# Mutating a minibinder against FliT

The target was the flagellar protein FliT from Pandoraea.

Target sequence: MNSATELLSHYELIAGLTQNMLRAARDGDWDGLIELEKQYRARVDELKPVDAQVPLDDSQRARKHAVIRRILDDDARIRDLATPHLMHLDRLLRSSHQRRALQEAYGNSR

Starting binder sequence: QELTLNDLAKGRLLRVERDEDGNVVFTFRLPDDDDDDDDDDEDLLILIYNPKTKTWKAYLKINGVIFYEVEVPAQ

Computed backbone of the complex, before any changes:
């Protein structure tokens, strides 16, 4: 991966994978979702050794940020399939500090 | 505040797989708010979807131990 254009194209490919994963989950295409998740992980792993080595200008950096935000939004929406029913766990889902406090209280009560 | 590749690599959905009963099992990493010390195990949200009943079950796994279990009604 040698250029900013090639790098950003790989980020867009990953964003397409997460869009397809969300659609598969909504449609109940579970075997498709499982395959897409494997492809997503493989593509992210391909970027790890090269991402920091490709210089980006300000416009390209902004585009990279926007694509990453779209990917993370789709990931959160997949999780949201059950989240409305888990609202009583909201603090624990959002805060590692609250999760650790729970663990300490449990351990100390023994 | 800057989003990076590390945010994708530490992405929230770690895996999706079927179990032996045909359920769909999602494993999500829960966010790290920098209060954690050196912890070998990730905090996880594990969602299990039963396509026969269209119901969800959710588990919170904290430091390798399942601390919370709830059954989620169908949407």
């Amino acid at each position: 991966m040698n250029s900013a254009t090639e790098l950003l194209s790989h980020y867009e490919l990953i964003a397409g994978l997460t869009q397809n994963m969300l659609r598969a989950a909504r449609d109940g295409d579970w075997d498709g979702l499982i395959e897409l998740e494997k492809q997503y992980r493989a593509r992210v792993d391909e970027l790890k050794p090269v991402d920091a080595q490709v210089p980006l200008d300000d416009s390209q950096r902004a585009r990279k940020h926007a694509v990453i935000r779209r990917i993370l939004d789709d990931d959160a929406r997949i999780r949201d399939l059950a989240t409305p029913h888990l609202m009583h766990l909201d603090r624990l889902l959002r805060s590692s500090h609250q999760r650790r406090a729970l663990q300490e209280a449990y351990g100390n009560s023994r | 505040q800057e989003l990076t590749l590390n945010d994708l690599a530490k992405g929230r959905l770690l895996r999706v797989e079927r179990d032996e009963d045909g359920n769909v099992v999602f494993t999500f990493r829960l966010p790290d708010d920098d209060d954690d010390d050196d912890d070998d195990d990730e905090d996880l949200l594990i969602l299990i979807y039963n396509p026969k009943t269209k119901t969800w079950k959710a588990y919170l796994k904290i430091n390798g131990v399942i601390f919370y279990e709830v059954e989620v009604p169908a949407q």

All structures and binding effects below were computed, and none was measured in a laboratory.

## 1. Y49F, E69V

Binder Tyr49, on strand 3, lay against target Trp30, while Glu69, on strand 5, had no stable contact. The mutant was predicted to associate with FliT about as readily as the starting design, which was retained.

Phe49 still met Trp30, and Val69 reached target Leu89. The tyrosine hydroxyl appeared dispensable, and the added nonpolar contact brought no evident benefit.

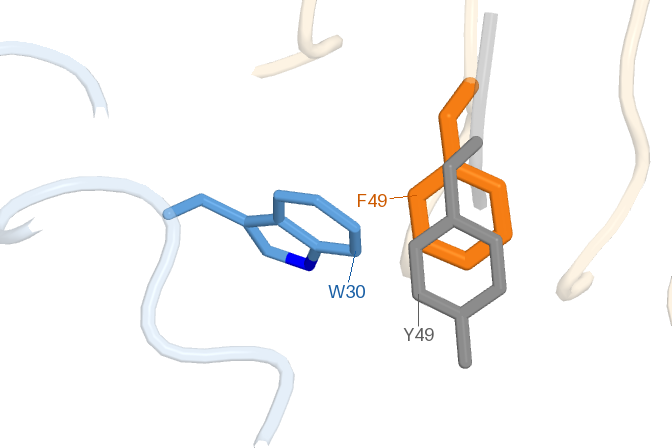
Y49F beside target Trp30, with the old side chain in gray, the new one in orange and the target residue in blue. The close-ups each come from a single predicted structure, whose polar contacts are dashed; the description keeps to bonds found in a majority of the models.

## 2. D7E, Y49K

Binder Asp7, in helix 1, grazed target Leu72, and Tyr49 rested on target Trp30. Given these mutations, the model expected weaker binding than for the starting design, and neither was kept.

Glu7 stayed marginal and Lys49 still reached Trp30, but the binder shifted, separating its Leu30 and Pro31 from target Arg99 and its Val16 from target Glu37. A flexible, charged lysine probably suited the tryptophan less than an aromatic ring did, although D7E could have contributed.

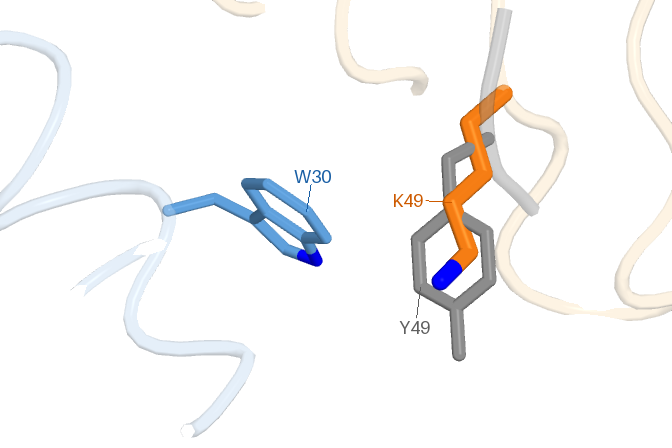
Y49K beside target Trp30.

## 3. I62Y, N63H

Binder Ile62, on strand 4, sat against target Arg99 and Gln103, and loop residue Asn63 brushed target Arg100 and Gln103. Predicted binding was weaker than for the starting design, which stayed in place.

Neither new ring held a contact. The binder moved and again lost the contacts of its Val16, Leu30 and Pro31. Adjacent bulky residues may have been hard to accommodate, but their effects were not separated.

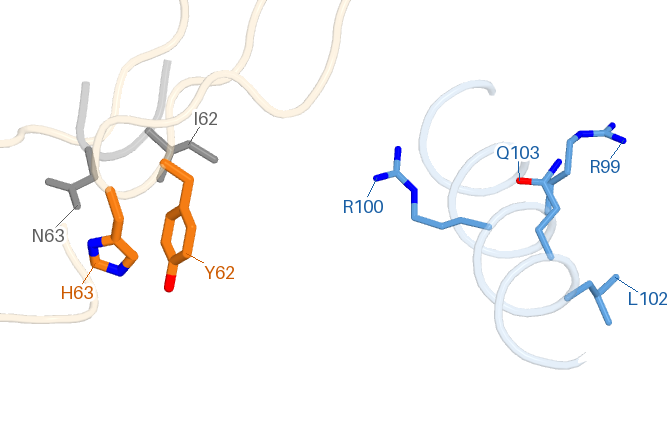
I62Y and N63H near target Arg99, Arg100, Leu102 and Gln103.

## 4. A9I, L14K

Binder Ala9, in helix 1, only just reached target Val44 and Lys48. Leu14, on strand 1, made a backbone hydrogen bond to target Arg41. The mutant was predicted to associate far more readily and became the best design so far.

Ile9 settled against Lys48, and binder Arg12 gained contact with target Asp75 and Ala76. Lys14 merely skimmed target Glu37 and Arg41. The larger isoleucine plausibly filled space along the hydrocarbon part of Lys48, while lysine may have suited the polar surroundings of position 14. Neither mutation could be credited alone.

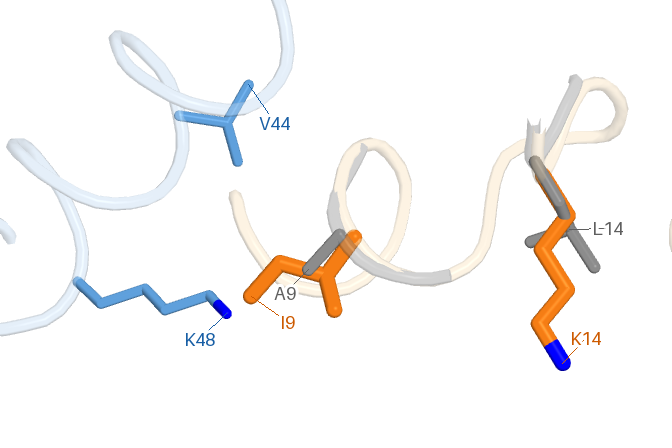
A9I and L14K, with target Val44 and Lys48.

## 5. R12E, R18F, L30M

Binder loop residue Arg12 made a backbone hydrogen bond to target Asp75 and lay against Asp75, Ala76 and Arg79. Arg18, on strand 1, formed a salt bridge with target Asp31, and loop residue Leu30 touched target Leu93 and Arg99. With these mutations, the model expected greatly diminished binding, and they were discarded.

No reliable bound structure emerged, so contacts could not explain the result. Possible causes included removing the salt bridge and placing a negative charge beside Asp75.

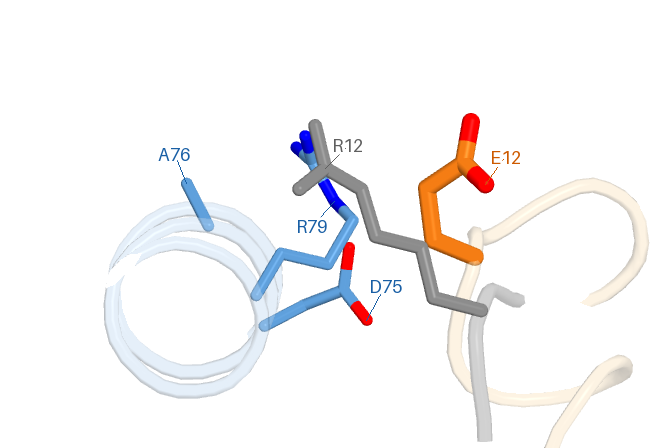
R12E with target Asp75, Ala76 and Arg79.

## 6. G11R, Y68F

Binder Gly11, in the loop after helix 1, scarcely reached target Asp75, and Tyr68, on strand 5, leaned on target Leu102. Predicted binding was on par with the best design so far, which was unchanged.

Arg11 formed salt bridges with target Glu37 and Asp75 and lay against Tyr40. Phe68 only grazed target Leu92, and binder Arg12 lost packing against target Asp75 and Arg79. Arginine looked well matched to this acidic patch, but the losses may have offset the gain.

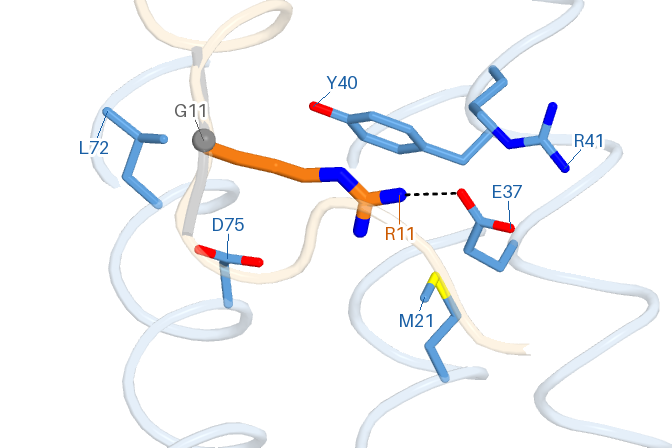
G11R among target residues including Glu37, Tyr40 and Asp75.

## 7. G11R, L47T, E69V

Binder Leu47, on strand 3, rested on target Ala82. Gly11 had only its faint contact with target Asp75, and Glu69 had no lasting partner. The mutant was predicted to associate more readily than the best design so far, and all three mutations were carried forward.

Arg11 again bridged target Glu37 and Asp75, Val69 met target Leu89, and Thr47 hydrogen-bonded to the Ala82 backbone. Binder Phe26 and Phe28 gained contact with target Ala82 and Thr83, respectively, perhaps because the smaller threonine let the sheet approach. G11R and E69V had each appeared in a neutral mutant, which pointed to L47T or to the combination.

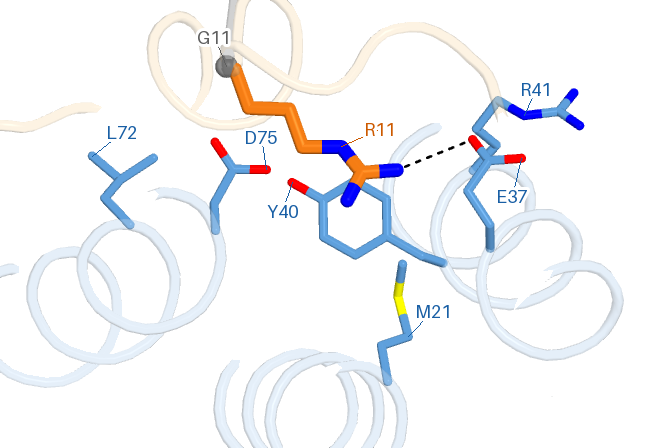
G11R with target Glu37, Tyr40, Asp75 and their neighbors.

## 8. P51E, Y68F

Neither binder Pro51, in the loop after strand 3, nor Tyr68 now held a stable target contact. Given these mutations, the model expected improved binding, and the mutant became the best design so far.

Glu51 lay against target Trp30 and Phe68 brushed target Tyr106, while binder Asn63 lost its hydrogen bond and packing with target Gln103. Extra coverage of Trp30, or a loop freed from proline, might have explained the gain. The Y68F contacts offered little explanation, though its effect was not isolated.

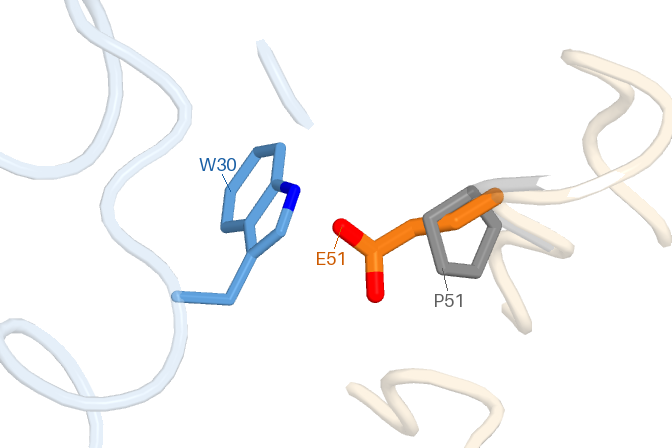
P51E beside target Trp30.

## 9. V16K, E51R

Binder Val16, on strand 1, nestled against target Leu33, Ile34 and Glu37, and Glu51 covered target Trp30. Predicted binding was far weaker than for the best design so far, and the mutant was dropped.

Lys16 formed a salt bridge with Glu37 but left Ile34, and Arg51 traded Trp30 for a salt bridge with target Asp31. The hydrogen bonds from binder Arg12 to target Asp75 and binder Thr47 to target Ala82 disappeared. The new charge pairs apparently could not repay the lost packing and the cost of putting lysine on a largely nonpolar patch.

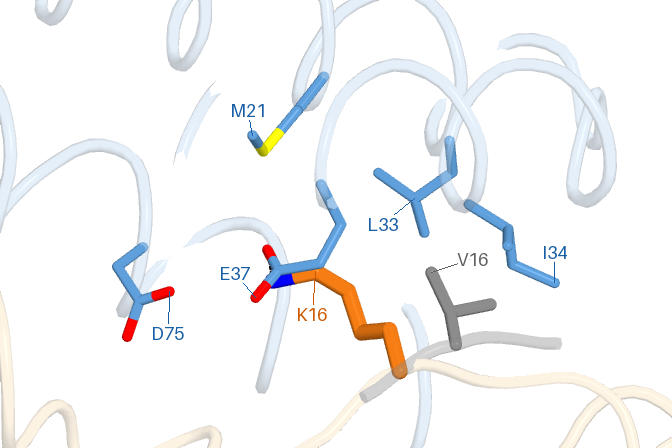
V16K among target residues including Leu33, Ile34 and Glu37.

## 10. D40E, F67Y, V70A

Binder loop residue Asp40 had no persistent contact. On strand 5, Phe67 lay against target Gln103 and Tyr106, and Val70 skimmed target Leu86. The mutant was predicted to associate about as readily as the best design so far and was not adopted.

Glu40 remained free, Ala70 stayed marginal, and Tyr67 held no stable contact. The packing at position 67 therefore seemed to contribute little.

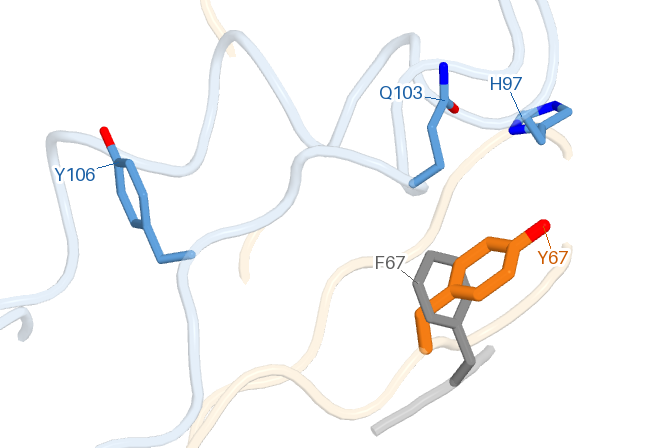
F67Y near target His97, Gln103 and Tyr106.

## 11. R15Y, Y49M

Binder Arg15, on strand 1, lay against target Arg41 despite their like charges, and Tyr49 met target Trp30. For this pair, the model expected diminished binding, so the best design so far stood.

Tyr15 only grazed target Glu37, Met49 scarcely reached Trp30, and binder Val16 left target Leu33. Gains elsewhere, including a salt bridge from binder Asp43 to target Arg100, did not compensate. As with Y49K, losing the ring at position 49 was a plausible cause, though again a second mutation was present.

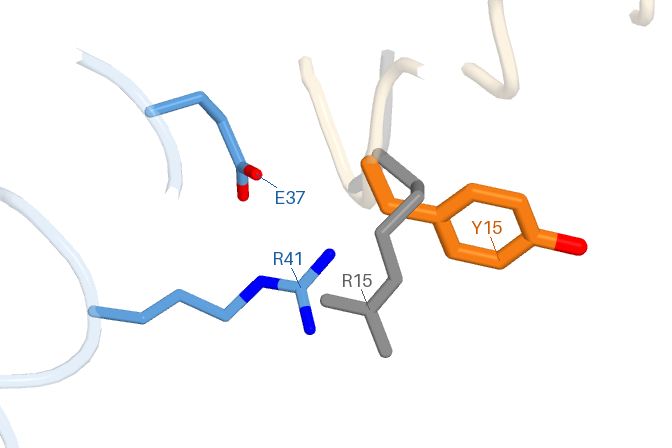
R15Y near target Glu37 and Arg41.

## 12. R18K, D43L

Binder Arg18 formed a salt bridge with target Asp31, as did loop residue Asp43 with target Arg99. Computed binding was weaker than for the best design so far, and neither mutation was kept.

Lys18 preserved its bridge and also touched target Ile34, whereas Leu43 lost contact altogether. Removing the acidic partner of Arg99 seemed the likelier cause.

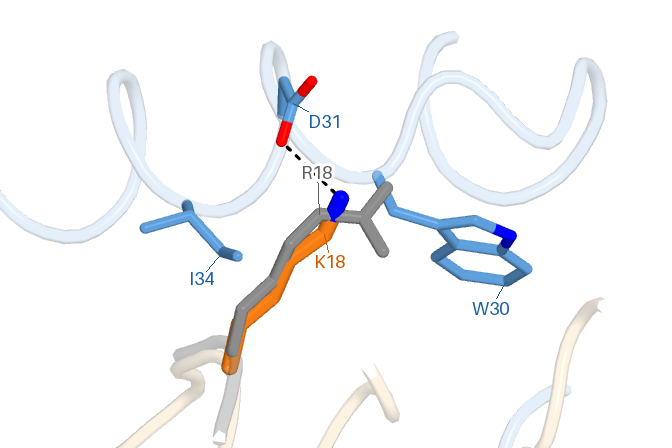
R18K near target Trp30, Asp31 and Ile34.

## 13. D35G, F67Y

Binder Asp35, in the acidic loop, had no regular partner, while Phe67 touched target Gln103 and Tyr106. The mutant was predicted to associate about as readily as the best design so far, which was retained.

Gly35 stayed clear of the target. This time Tyr67 hydrogen-bonded to Gln103 and lay against it and target Gly107. The outcome matched mutant 10 despite different contacts, suggesting that either ring was acceptable here.

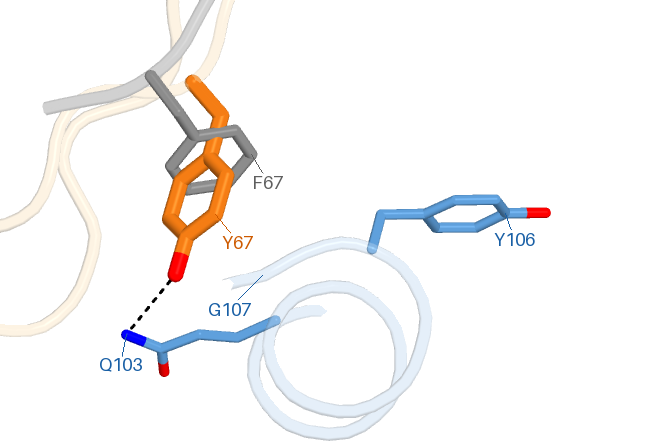
F67Y near target Gln103, Tyr106 and Gly107.

## 14. L5N, T47F, N63S

Binder Leu5, in helix 1, was seated among target Tyr11, Leu47, Lys48 and Asp51. Binder Thr47 hydrogen-bonded to the backbone of target Ala82, and Asn63 was unengaged. Given these mutations, the model expected much weaker binding, and they were discarded.

Asn5 kept only Asp51, Phe47 exchanged the hydrogen bond for contact with target Thr83 and Leu86, and Ser63 stayed free. Polar asparagine probably suited the leucine's site poorly, and the bulky phenylalanine may have added to the damage.

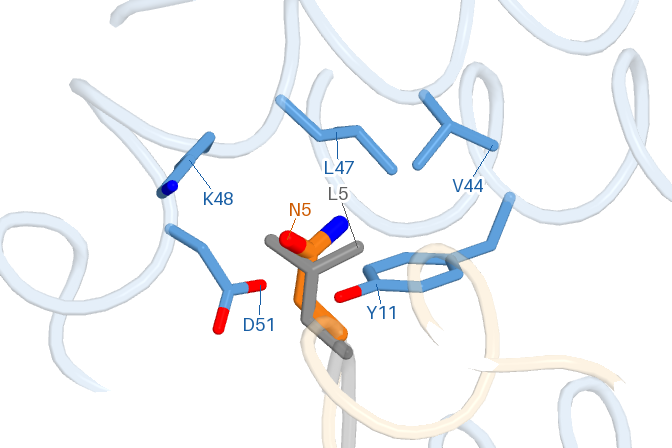
L5N among target Tyr11, Val44, Leu47, Lys48 and Asp51.

## 15. T55I, N63K

Neither binder Thr55, on strand 4, nor Asn63 had a lasting target contact. Predicted binding was level with the best design so far, and the mutations were not adopted.

Ile55 and Lys63 were equally unengaged, which probably explained why changes in polarity and charge mattered so little.

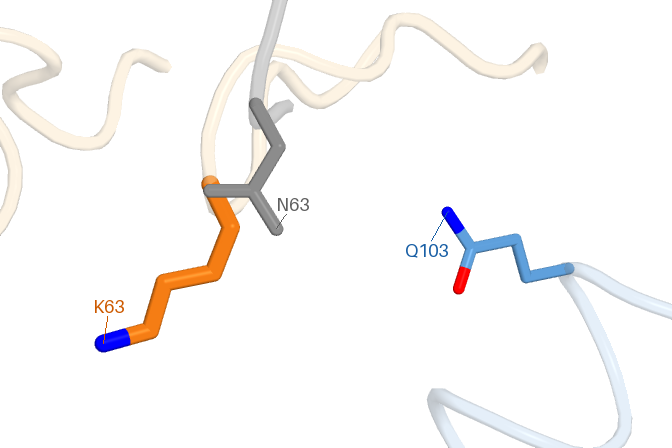
N63K with target Gln103.

## 16. L13V, I62Y, N63Y

Binder loop residue Leu13 made a backbone hydrogen bond to target Asp75, Ile62 rested on target Arg99 and Gln103, and Asn63 was free. The mutant was predicted to associate less readily than the best design so far and was set aside.

Val13 kept the hydrogen bond and added packing against target Asp75 and Ile78. Tyr62 moved to target Ala101, and Tyr63 brushed target Glu104. As in mutant 3, neighboring rings at positions 62 and 63 were a likely cause, though L13V could not be excluded.

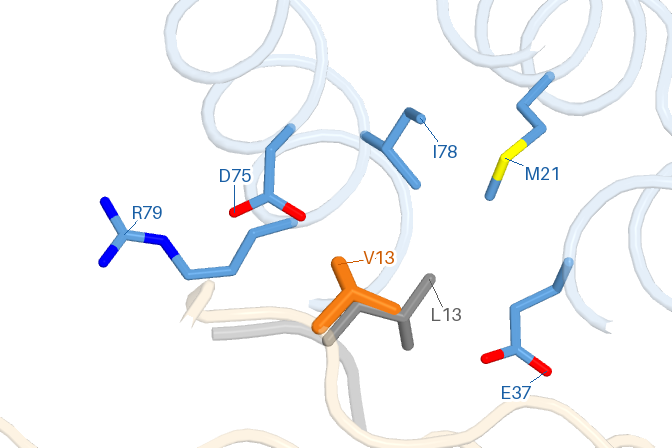
L13V among target residues including Asp75, Ile78 and Arg79.

## 17. I62Y, V69L

Binder Ile62 contacted target Arg99 and Gln103, while Val69 by now only skimmed target Leu89 and Tyr106. With these mutations, the model expected essentially unaltered binding, and the best design so far was retained.

Tyr62 held no stable contact, and Leu69 lightly touched target Leu89 and Leu93. Losing the Ile62 contacts thus seemed tolerable, suggesting that mutants 3 and 16 had suffered from the ring at position 63 or from their combinations of mutations.

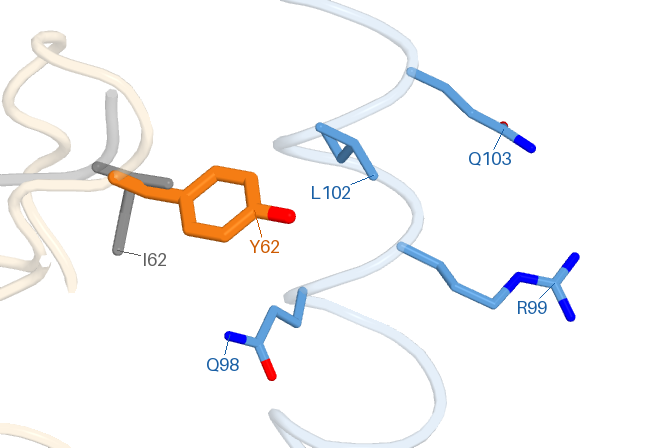
I62Y near target Gln98, Arg99, Leu102 and Gln103.

## The final design and what the predictions favored

The best design overall was mutant 8, carrying A9I, G11R, L14K, L47T, P51E, Y68F and E69V. It was predicted to bind far better than the starting design, with a confidently modelled interface.

Final binder sequence: QELTLNDLIKRRLKRVERDEDGNVVFTFRLPDDDDDDDDDDEDLLITIYNEKTKTWKAYLKINGVIFFVVEVPAQ

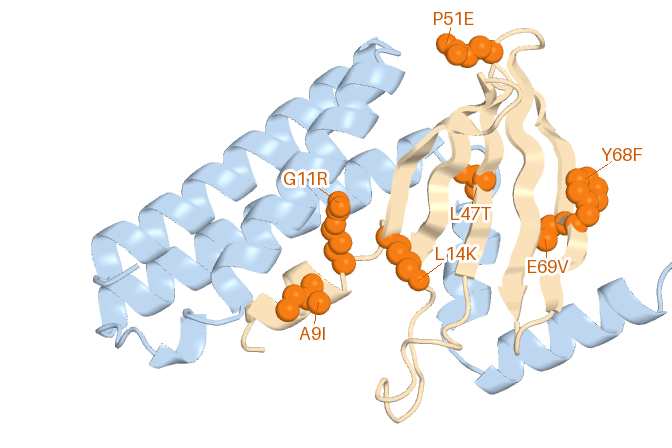
The final complex, with the target in pale blue, the binder in pale orange and side chains that differ from the start as orange spheres.

The predictions favored nonpolar side chains at binder positions 3, 5, 8 and 9, covering the target surface around Tyr11, Leu47, Lys48, Ile68 and Leu72. In the following binder loop, Arg11 paired with target Glu37 and Asp75, while residues 12 and 13 held Asp75 through backbone hydrogen bonds.

Along the binder's sheet, the favored design placed nonpolar Val16 against target Leu33 and Ile34, and small, polar Thr47 and aromatic Phe28 by target Ala82. It surrounded target Trp30 with Val24, Phe26, Glu51 and an aromatic ring at position 49. A positive residue at binder position 18 and an acidic one at 43 complemented target Asp31 and Arg99. These preferences were inferred from combined mutations or, for unmutated positions, from contacts alone.

The predictions disfavored mutants that put polar or charged residues at binder positions 5 or 16, reversed the charge at 12, removed the acid at 43 or the ring at 49, or placed rings at both 62 and 63. The substitutions tried at 35, 40, 55, 67 and 70 made little difference. New salt bridges did not ensure better predicted binding, particularly when they came at the expense of nonpolar packing.